# Nanobody mutations against a Psychrobacter DUF3168 domain-containing protein

Target sequence: MDASKLIKSVLDPIVAGRVYPLKVPETAAAIVKGKPYIVYTPITSIDITTDDGHTGHERVPIQIDVYATTYGEANDTMKLALKQISNNIEGAAFDGRSPFPDPDLYRQTADIRIWGTIF

Starting nanobody (VHH) sequence: QVQLVESGGGLVQAGGSLRLSCTASGYGYDILDMAWYRQAPGKERELVAAIVGRDDIYYADSVKGRFTISRDNTKNTVSLQMDSLKPEDTAVYYCNAVMLKDGSFEYFEFWGQGTQVTVSS

Here is the predicted structure of the unmutated complex.
């Protein structure tokens, strides 16, 4: 399963599809305003040390960021996000989460690792 | 590789209706969002209506109650039904899509060439 599309498809139901890789597009800024949204980011360069076994499966480290206008909403949304990942992605690993300071919004950050393919 | 094809523009009298349609095509991409923008001469391009995911819909205040956006996911088509048209609605209307390429953590934005809507008094 394509790692980027897998994480998006699992998280979309939580925030009505306001799930974006890397950053919110400029054209979506009005759509996400005042609503919780999720950004996911690959954390590091992919190490392709499997010399000849190109299995198509890699351990993909991903940072999950939830943004909302209140602390409680950000916290609740992150709880749902991690539950969705746990319930729908076999073998997902969780490395921790924390609130992250942001001048205008409340942000929760979590690090996960999932099995997937990257092209 | 990715194409957005708009149709449905034209000339209409004030109070009339038009239906715009936009079909997105591109192998190896999934659609994240689709939207309609418009640009009148001498003005900045403005967002008119958008659909995020399946059901999160946005309308600009100037068109609420008169315009309806809808999407057919089986054909990757977004439509804008424009009712009770006013001369102020005269503009080039552009289709926009935000798309995720297979295997990428990067989204891409694509624009149609635009379709003229002219509303006469």
């Amino acid at each position: 399963m394509d790692a980027s599309k897998l994480i998006k498809s699992v998280l979309d139901p939580i925030v009505a599809g306001r799930v974006y890789p890397l950053k919110v597009p400029e054209t979506a800024a009005a759509i996400v305003k005042g609503k919780p949204y999720i950004v996911y980011t690959p954390i590091t360069s992919i190490d392709i040390t499997t010399d000849d076994g190109h299995t198509g499966h890699e351990r993909v480290p991903i940072q999950i960021d939830v943004y909302a206008t209140t602390y409680g909403e950000a916290n609740d949304t992150m709880k749902l996000a991690l539950k969705q990942i746990s319930n729908n992605i076999e073998g997902a690993a969780f490395d921790g989460r924390s609130p992250f300071p942001d001048p205008d919004l409340y942000r929760q950050t979590a690090d996960i690792r999932i099995w997937g393919t990257i092209f | 590789q990715v194409q957005l094809v708009e149709s449905g523009g034209g000339l209409v009298q004030a109070g009339g209706s038009l239906r715009l349609s936009c079909t997105a095509s591109g192998y190896g991409y999934d659609i994240l969002d689709m939207a309609w923008y418009r640009q009148a001469p001498g003005k900045e391009r403005e967002l008119v209506a958008a659909i995020v995911g399946r059901d999160d819909i946005y309308y600009a205040d100037s068109v609420k109650g008169r315009f309806t956006i809808s999407r057919d996911n089986t054909k990757n088509t977004v439509s804008l039904q424009m009712d009770s048209l006013k001369p102020e609605d005269t503009a080039v209307y552009y289709c926009n899509a935000v798309m995720l390429k297979d295997g990428s953590f990067e989204y891409f934005e694509f624009w149609g060439q635009g379709t003229q809507v002219t509303v006469s008094s």

The site on the DUF3168 protein comprised helical residues near the N-terminus (Ala3, Ser4, Lys5, Lys8), the stretch from Ala16 to Lys35, and a hydrophobic strand surface around Tyr40 and Pro42. The binder met it with all three complementarity-determining regions (CDRs). Numbering is sequential along each chain and follows no antibody scheme. All structures were predicted, and every effect was computed by comparing modelled interfaces, not measured.

## F105K

In our computational screen, F105K was predicted to strengthen binding. Phe105 in CDR3 had lain against the target's Ala3, Ser4, Tyr40, Pro42, Val60, Ile62 and Ile118, whereas lysine packed on target Thr44. Binder Ser104 lost its backbone hydrogen bond to target Ser4. Elsewhere, binder Gly28 gained a backbone hydrogen bond to target Lys5, binder Arg54 gained one to target Ala16, and binder Leu32 reached target Tyr20. These gains may have outweighed the lost hydrophobic packing. The mutant became the working design.

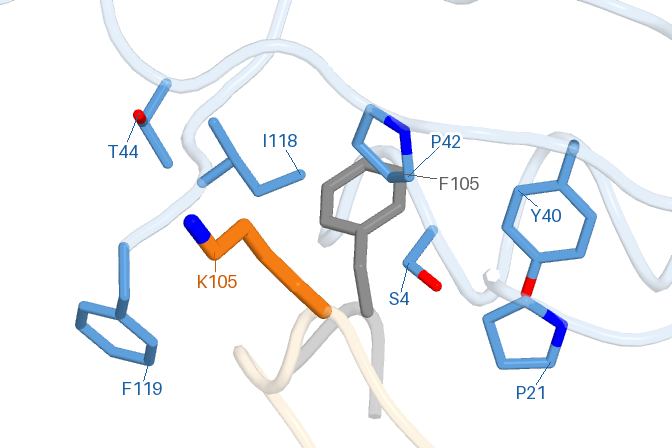
F105K near target Tyr40, Pro42 and Thr44, with the old side chain in gray, the new one in orange and target residues in blue. In every panel, a dashed line is a polar contact in that particular model; some don't hold up in repeat predictions, and the text doesn't count them.

## Y58D

With Y58D, predicted affinity improved over the working design. Both tyrosine and aspartate at this CDR2 position packed on target Ile31, so the contacts did not explain the gain. The mutation was carried forward with F105K. In this updated model, binder Lys105 rested on target Pro42 and Phe119.

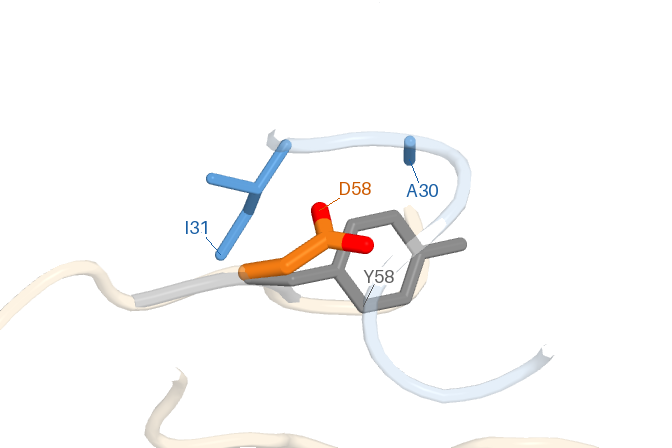
Y58D beside target Ala30 and Ile31.

## V52T and D56N

As a variant of the working design, the V52T/D56N mutant was predicted to be a far weaker binder, and it could not be placed reliably on the target. In CDR2, Val52 had packed on target Ala28 and Ile31, while Asp56 had formed salt bridges with target Arg18 and Lys35. Either a hydroxyl in a nonpolar contact or the loss of charge could have been responsible. Neither mutation was kept.

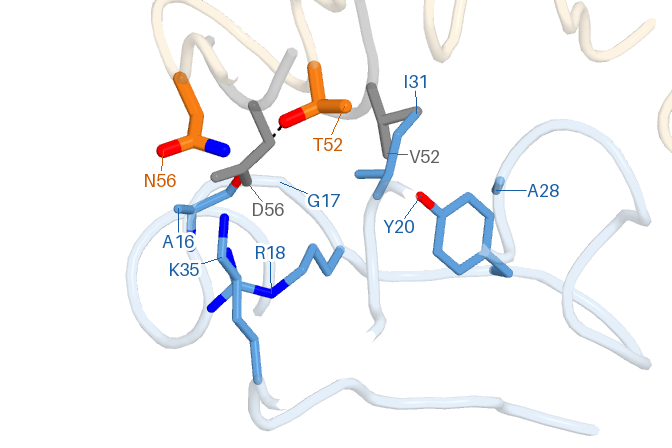
V52T and D56N with target Arg18, Ala28, Ile31 and Lys35.

## K105M

The K105M mutant lost much of its predicted affinity and was set aside. Methionine kept the contact with target Pro42 and exchanged Phe119 for Leu22 and Ile118. Binder Gly28 lost its hydrogen bond to target Lys5, and binder Tyr107 left target Pro21. Hydrophobicity alone thus seemed insufficient at position 105.

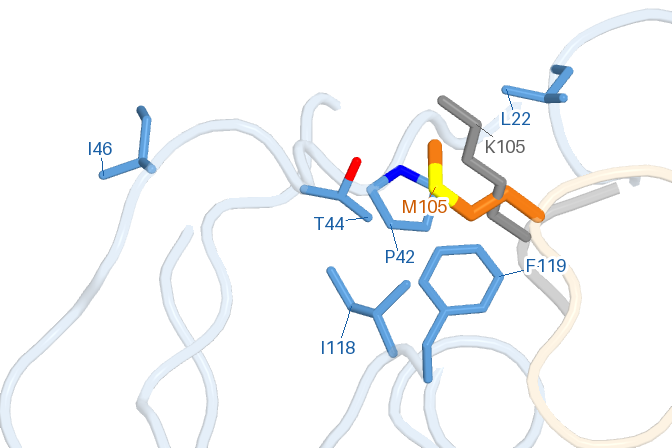
K105M among target Leu22, Pro42, Ile118 and Phe119.

## D102G

Applied to the working design, D102G strongly disfavored binding in the model and left the pose uncertain. Asp102 in CDR3 had formed a salt bridge with target Lys5. Glycine removed that charge pair and may also have loosened the loop, and the aspartate was retained.

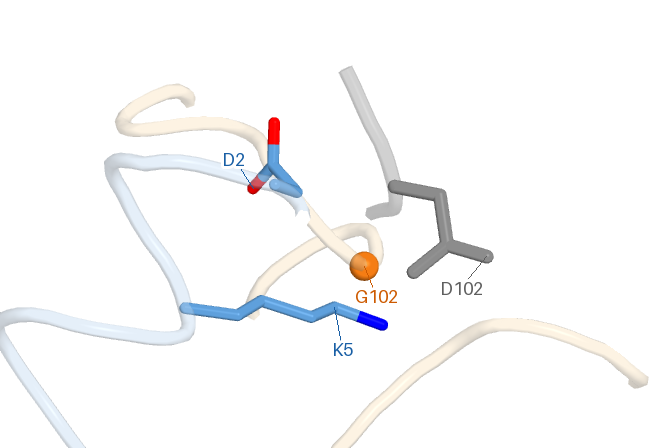
D102G, overlaid on the earlier pose, with target Asp2 and Lys5.

## R54A

The R54A mutant looked like a large step backward in the predictions and was dropped. Arg54 in CDR2 had packed on target Ala16 and shared a backbone-to-backbone hydrogen bond with it, whereas alanine only grazed that residue. Although the bond did not involve the side chain, arginine's long aliphatic stem may have held the two backbones together.

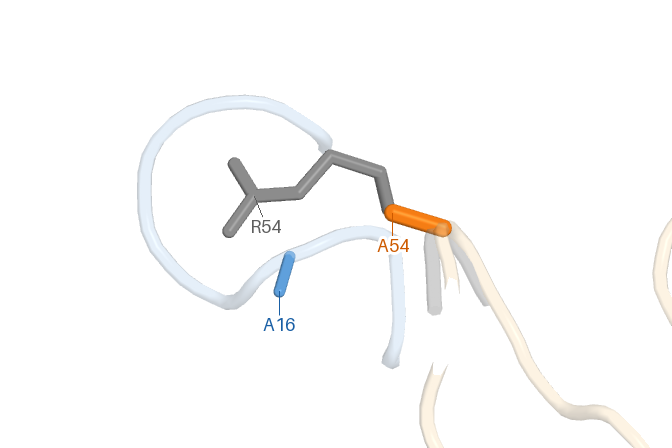
R54A beside target Ala16.

## R54T

Our screen predicted that R54T would greatly weaken binding. Threonine made no persistent contact with target Ala16 or any other target residue. Binder Leu32 also lost its packing on target Tyr20, as did binder Asp56 on target Lys35. As with alanine, a short side chain appeared unable to anchor this loop, and Arg54 stayed.

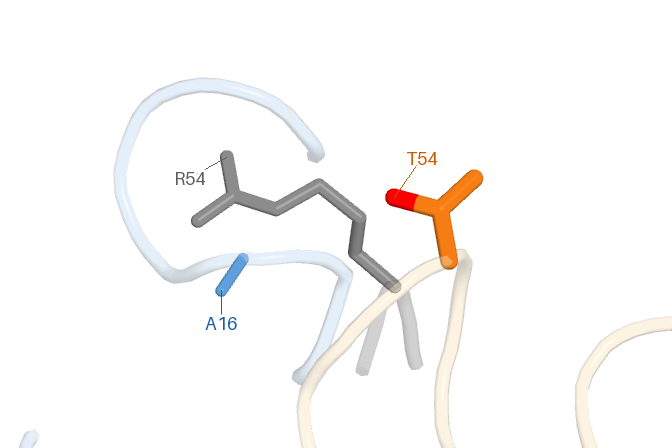
R54T beside target Ala16.

## L100F and K105R

With L100F and K105R together, computed affinity fell far below that of the working design, and no dependable complex emerged. In CDR3, Leu100 had packed on target Lys5, and Lys105 on target Pro42 and Phe119. Both replacements kept the general chemistry but added bulk, which may have crowded the loop. Their effects could not be separated, and both were discarded.

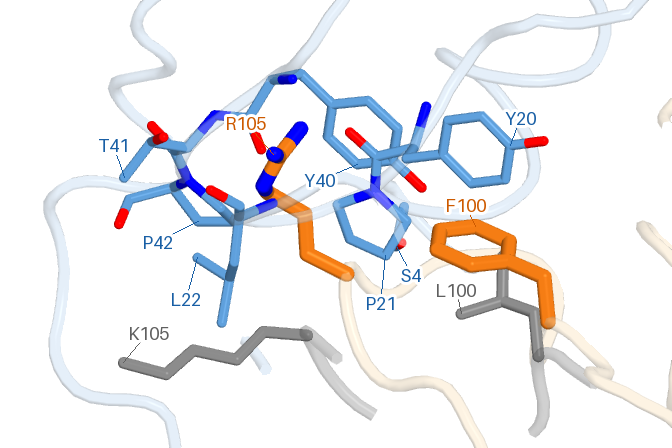
L100F and K105R, overlaid on the earlier pose, with target Ser4, Tyr20, Leu22, Tyr40 and Pro42.

## K105N

Relative to the working design, K105N was modelled as a much weaker binder and was not kept. The shorter, neutral asparagine touched target Pro42 but not Phe119. Binder Gly28 lost its hydrogen bond to target Lys5, and binder Asp30 its packing there, while binder Asp56 traded packing on target Ile31 for Arg18. The Gly28 bond had also disappeared with methionine, suggesting that position 105 influenced how CDR1 was seated.

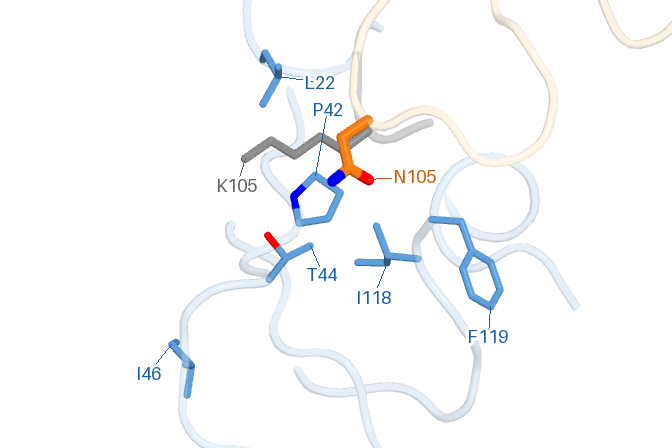
K105N near target Leu22, Pro42 and Phe119.

## D30N

The D30N mutant suffered a large loss of predicted affinity, with no well-defined pose. Asp30 in CDR1 had packed on target Lys5 and formed a salt bridge with it. Asparagine has nearly the same shape, so the missing charge was the likely cause. Asp30 was retained.

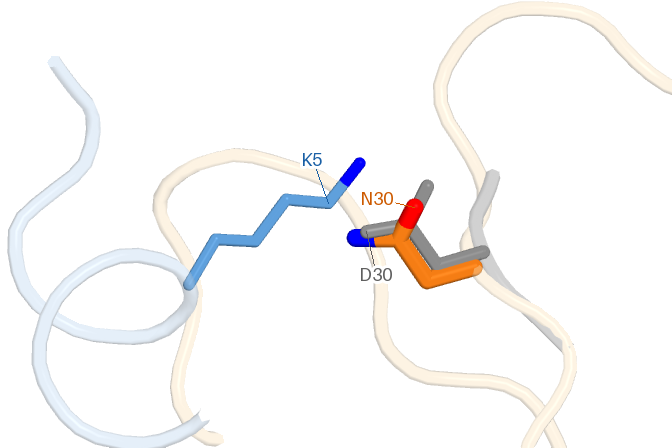
D30N, overlaid on the earlier pose, with target Lys5.

## D33E

Introduced into the working design, D33E was computed to disfavor binding strongly, leaving the binder's placement unresolved. Asp33 in CDR1 had packed on target Tyr20 and hydrogen-bonded to it. Glutamate preserved the charge, but its extra methylene probably pushed the carboxylate out of position. The mutation was dropped.

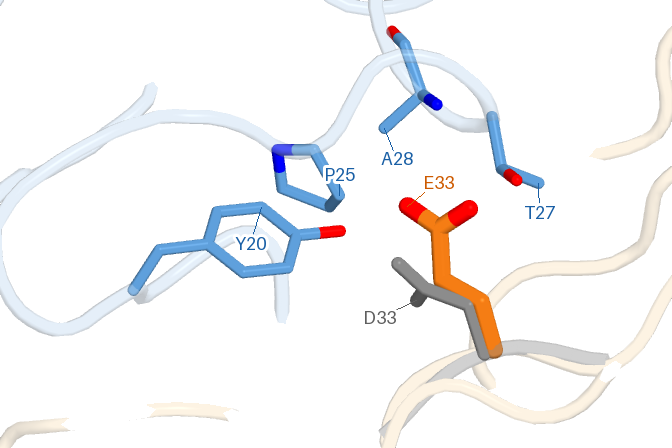
D33E, overlaid on the earlier pose, with target Tyr20, Pro25, Thr27 and Ala28.

## G103T

On the computed evidence, the G103T mutant looked like a major setback, and it yielded no trustworthy pose. The backbone of Gly103 in CDR3 had hydrogen-bonded to target Asp2. Glycine tolerates conformations and close approaches that β-branched threonine does not, which may explain the result. Gly103 was kept.

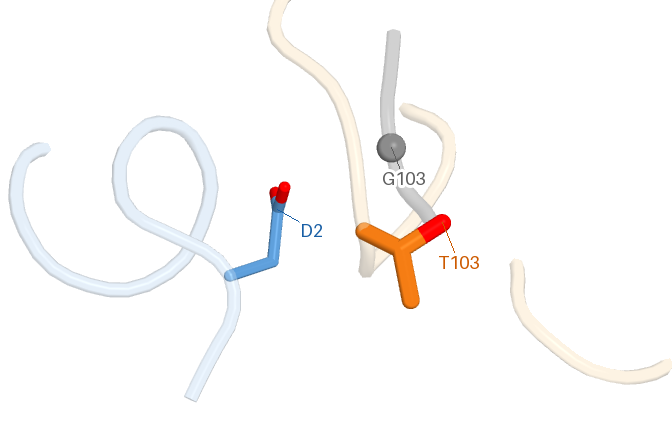
G103T, overlaid on the earlier pose, with target Asp2.

## D56H

In the screen, D56H was predicted to weaken binding substantially. Histidine gave up the salt bridges to target Arg18 and Lys35 and packed on Ala16 as the pose shifted. Binder Tyr37 gained a hydrogen bond to the backbone of target Thr27, and binder Leu47 and Ala50 met target Ala30 and Ile31, respectively. However, binder Gly28, Leu32 and Val52 lost their respective contacts with target Lys5, Tyr20 and Ala28. The acid apparently helped to fix the binder's orientation, and it was retained.

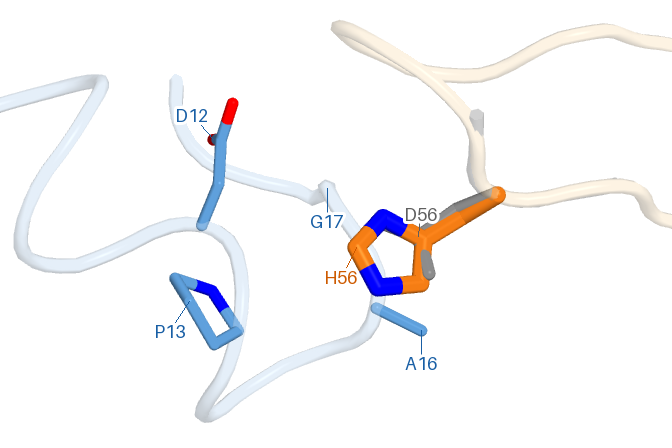
D56H, with the previous binder overlaid on the new pose, near target Asp12, Pro13, Ala16 and Gly17.

## D33N

For D33N, predicted affinity was greatly diminished against the working design, and the pose was uncertain. Asparagine matched aspartate in size but was neutral and might have been a poorer hydrogen-bond acceptor for target Tyr20. Together with D33E, this suggested that both length and charge mattered, and Asp33 remained.

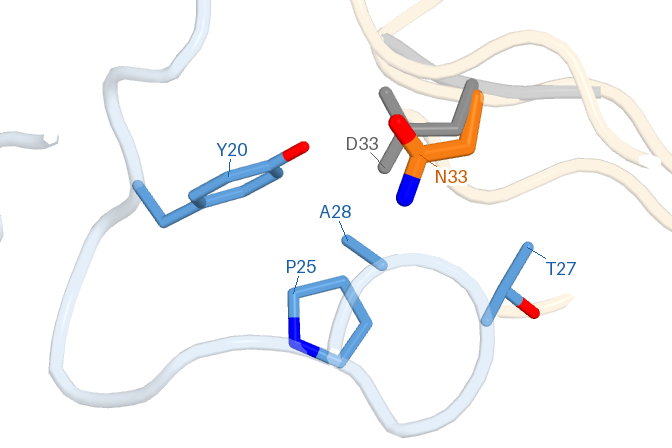
D33N, overlaid on the earlier pose, with target Tyr20, Pro25, Thr27 and Ala28.

## G103D and K105T

The G103D/K105T variant of the working design was expected to be a far poorer binder and had no reliable pose. Aspartate placed a negative charge where Gly103 had hydrogen-bonded to the acidic target Asp2. Threonine was perhaps too short to span target Pro42 and Phe119 as lysine had. Either could have contributed, and neither was adopted.

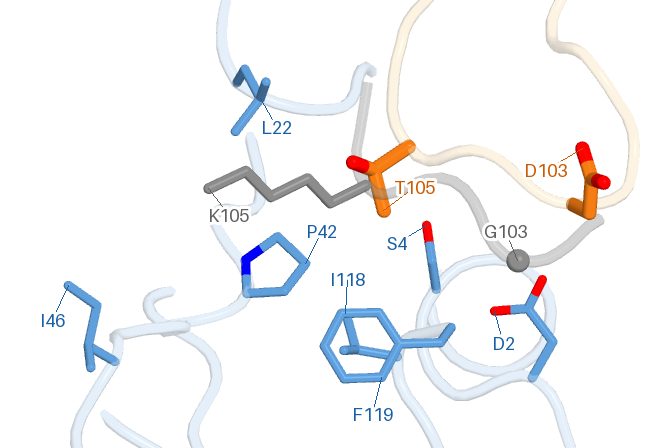
G103D and K105T with target Asp2, Ser4, Pro42 and Phe119.

## K101T

The K101T mutant lost predicted affinity by a wide margin and could not be positioned with confidence. Lys101 in CDR3 had made only marginal contact with target Lys5, so the interface offered little explanation. An effect on the loop's own shape was possible. The lysine was kept.

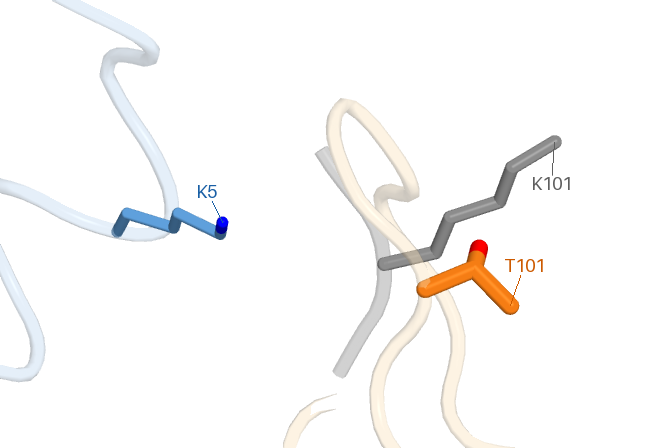
K101T near target Lys5.

## D58S and K105Y

Applied together to the working design, D58S and K105Y heavily disfavored predicted binding and gave no credible pose. Serine removed the charge from the CDR2 residue that had packed on target Ile31, while tyrosine replaced the flexible lysine on target Pro42 and Phe119 with a rigid ring. The loss could not be assigned to either, and the pair was discarded.

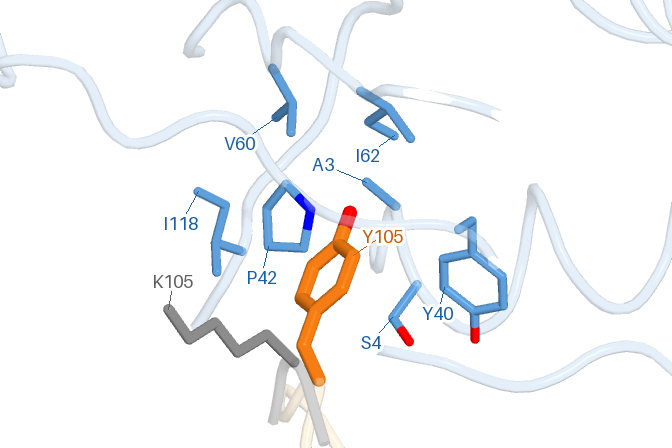
K105Y with target Ala3, Ser4, Tyr40, Pro42, Val60, Ile62 and Ile118.

## Y107I

In the model, the Y107I mutant looked like a large step backward, with an unresolved pose. Tyr107 in CDR3 had lain along target Pro21, Lys23, Val24 and Pro25. Flat aromatic rings pack well against proline, and the smaller, branched isoleucine probably could not cover this stretch. It was not carried forward.

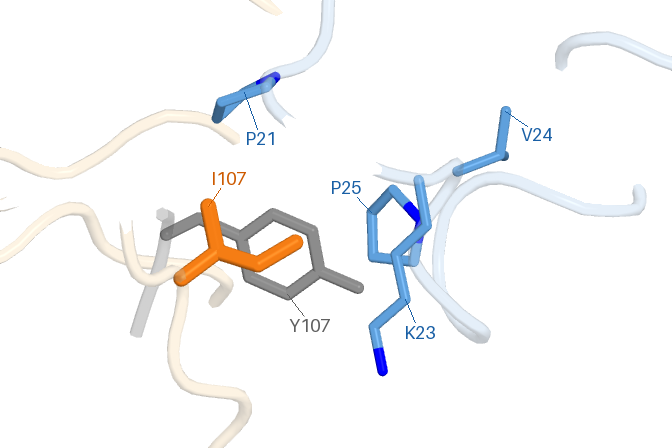
Y107I with target Pro21, Lys23, Val24 and Pro25.

## K105Y and Y107W

In our computational screen, K105Y combined with Y107W was predicted to strengthen binding. Binder Tyr105 packed on target Ala3, Ser4, Tyr40 and Pro42, recovering part of the surface originally covered by phenylalanine. Binder Trp107 kept the tyrosine's contacts, extended to target Tyr20 and hydrogen-bonded to the backbone of target Lys23, plausibly through its indole NH. Neither mutation was tested alone, so the gain belonged to the pair, although the contrast with D58S/K105Y suggested that the effect of Tyr105 depended on its context. Both were adopted.

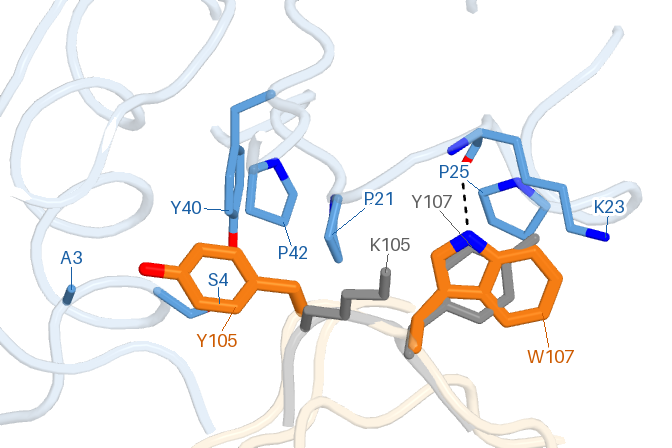
K105Y and Y107W with target Ala3, Ser4, Pro21, Lys23, Pro25, Tyr40 and Pro42.

## The resulting design

The best design overall differed from the start by Y58D, F105Y and Y107W. It was predicted to bind far better than the starting nanobody, and its interface was modelled with confidence.

Final sequence: QVQLVESGGGLVQAGGSLRLSCTASGYGYDILDMAWYRQAPGKERELVAAIVGRDDIDYADSVKGRFTISRDNTKNTVSLQMDSLKPEDTAVYYCNAVMLKDGSYEWFEFWGQGTQVTVSS

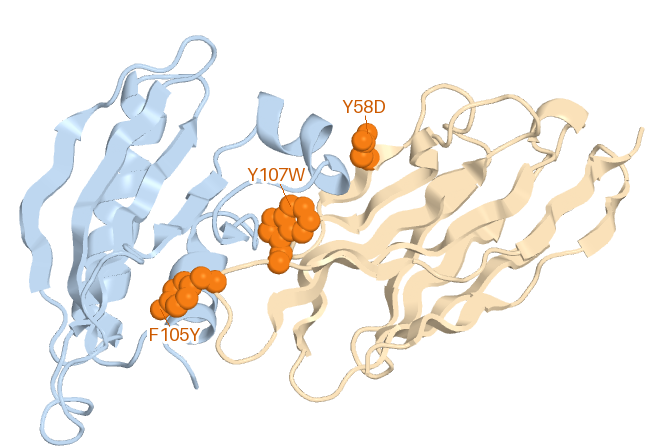
The final complex, with the target in pale blue, the binder in pale orange and side chains that differ from the start as orange spheres.

## What the predictions favored for this target

The predictions favored acidic binder residues opposite the target's basic ones: Asp30 and Asp102 at target Lys5, and Asp56 at target Arg18 and Lys35. Target Tyr20 was best served by the short carboxylate of binder Asp33, target Ala16 by the long Arg54, and target Asp2 by the unobstructed backbone of Gly103.

In CDR3, they favored a broad aromatic residue at position 107 along target Tyr20 to Pro25, with the best result from Trp107 paired with Tyr105 against target Tyr40 and Pro42. Alongside Tyr107, lysine at 105 outperformed phenylalanine, methionine and asparagine. Binder Asp58 and Lys101 were also preferred, for reasons the contacts did not reveal, while Val52 and Leu100 supplied nonpolar packing but were never varied alone.

The changes to avoid, according to the models, were neutralizing the interface aspartates, lengthening Asp33, shortening Arg54, adding a side chain at 103 and removing the ring at 107.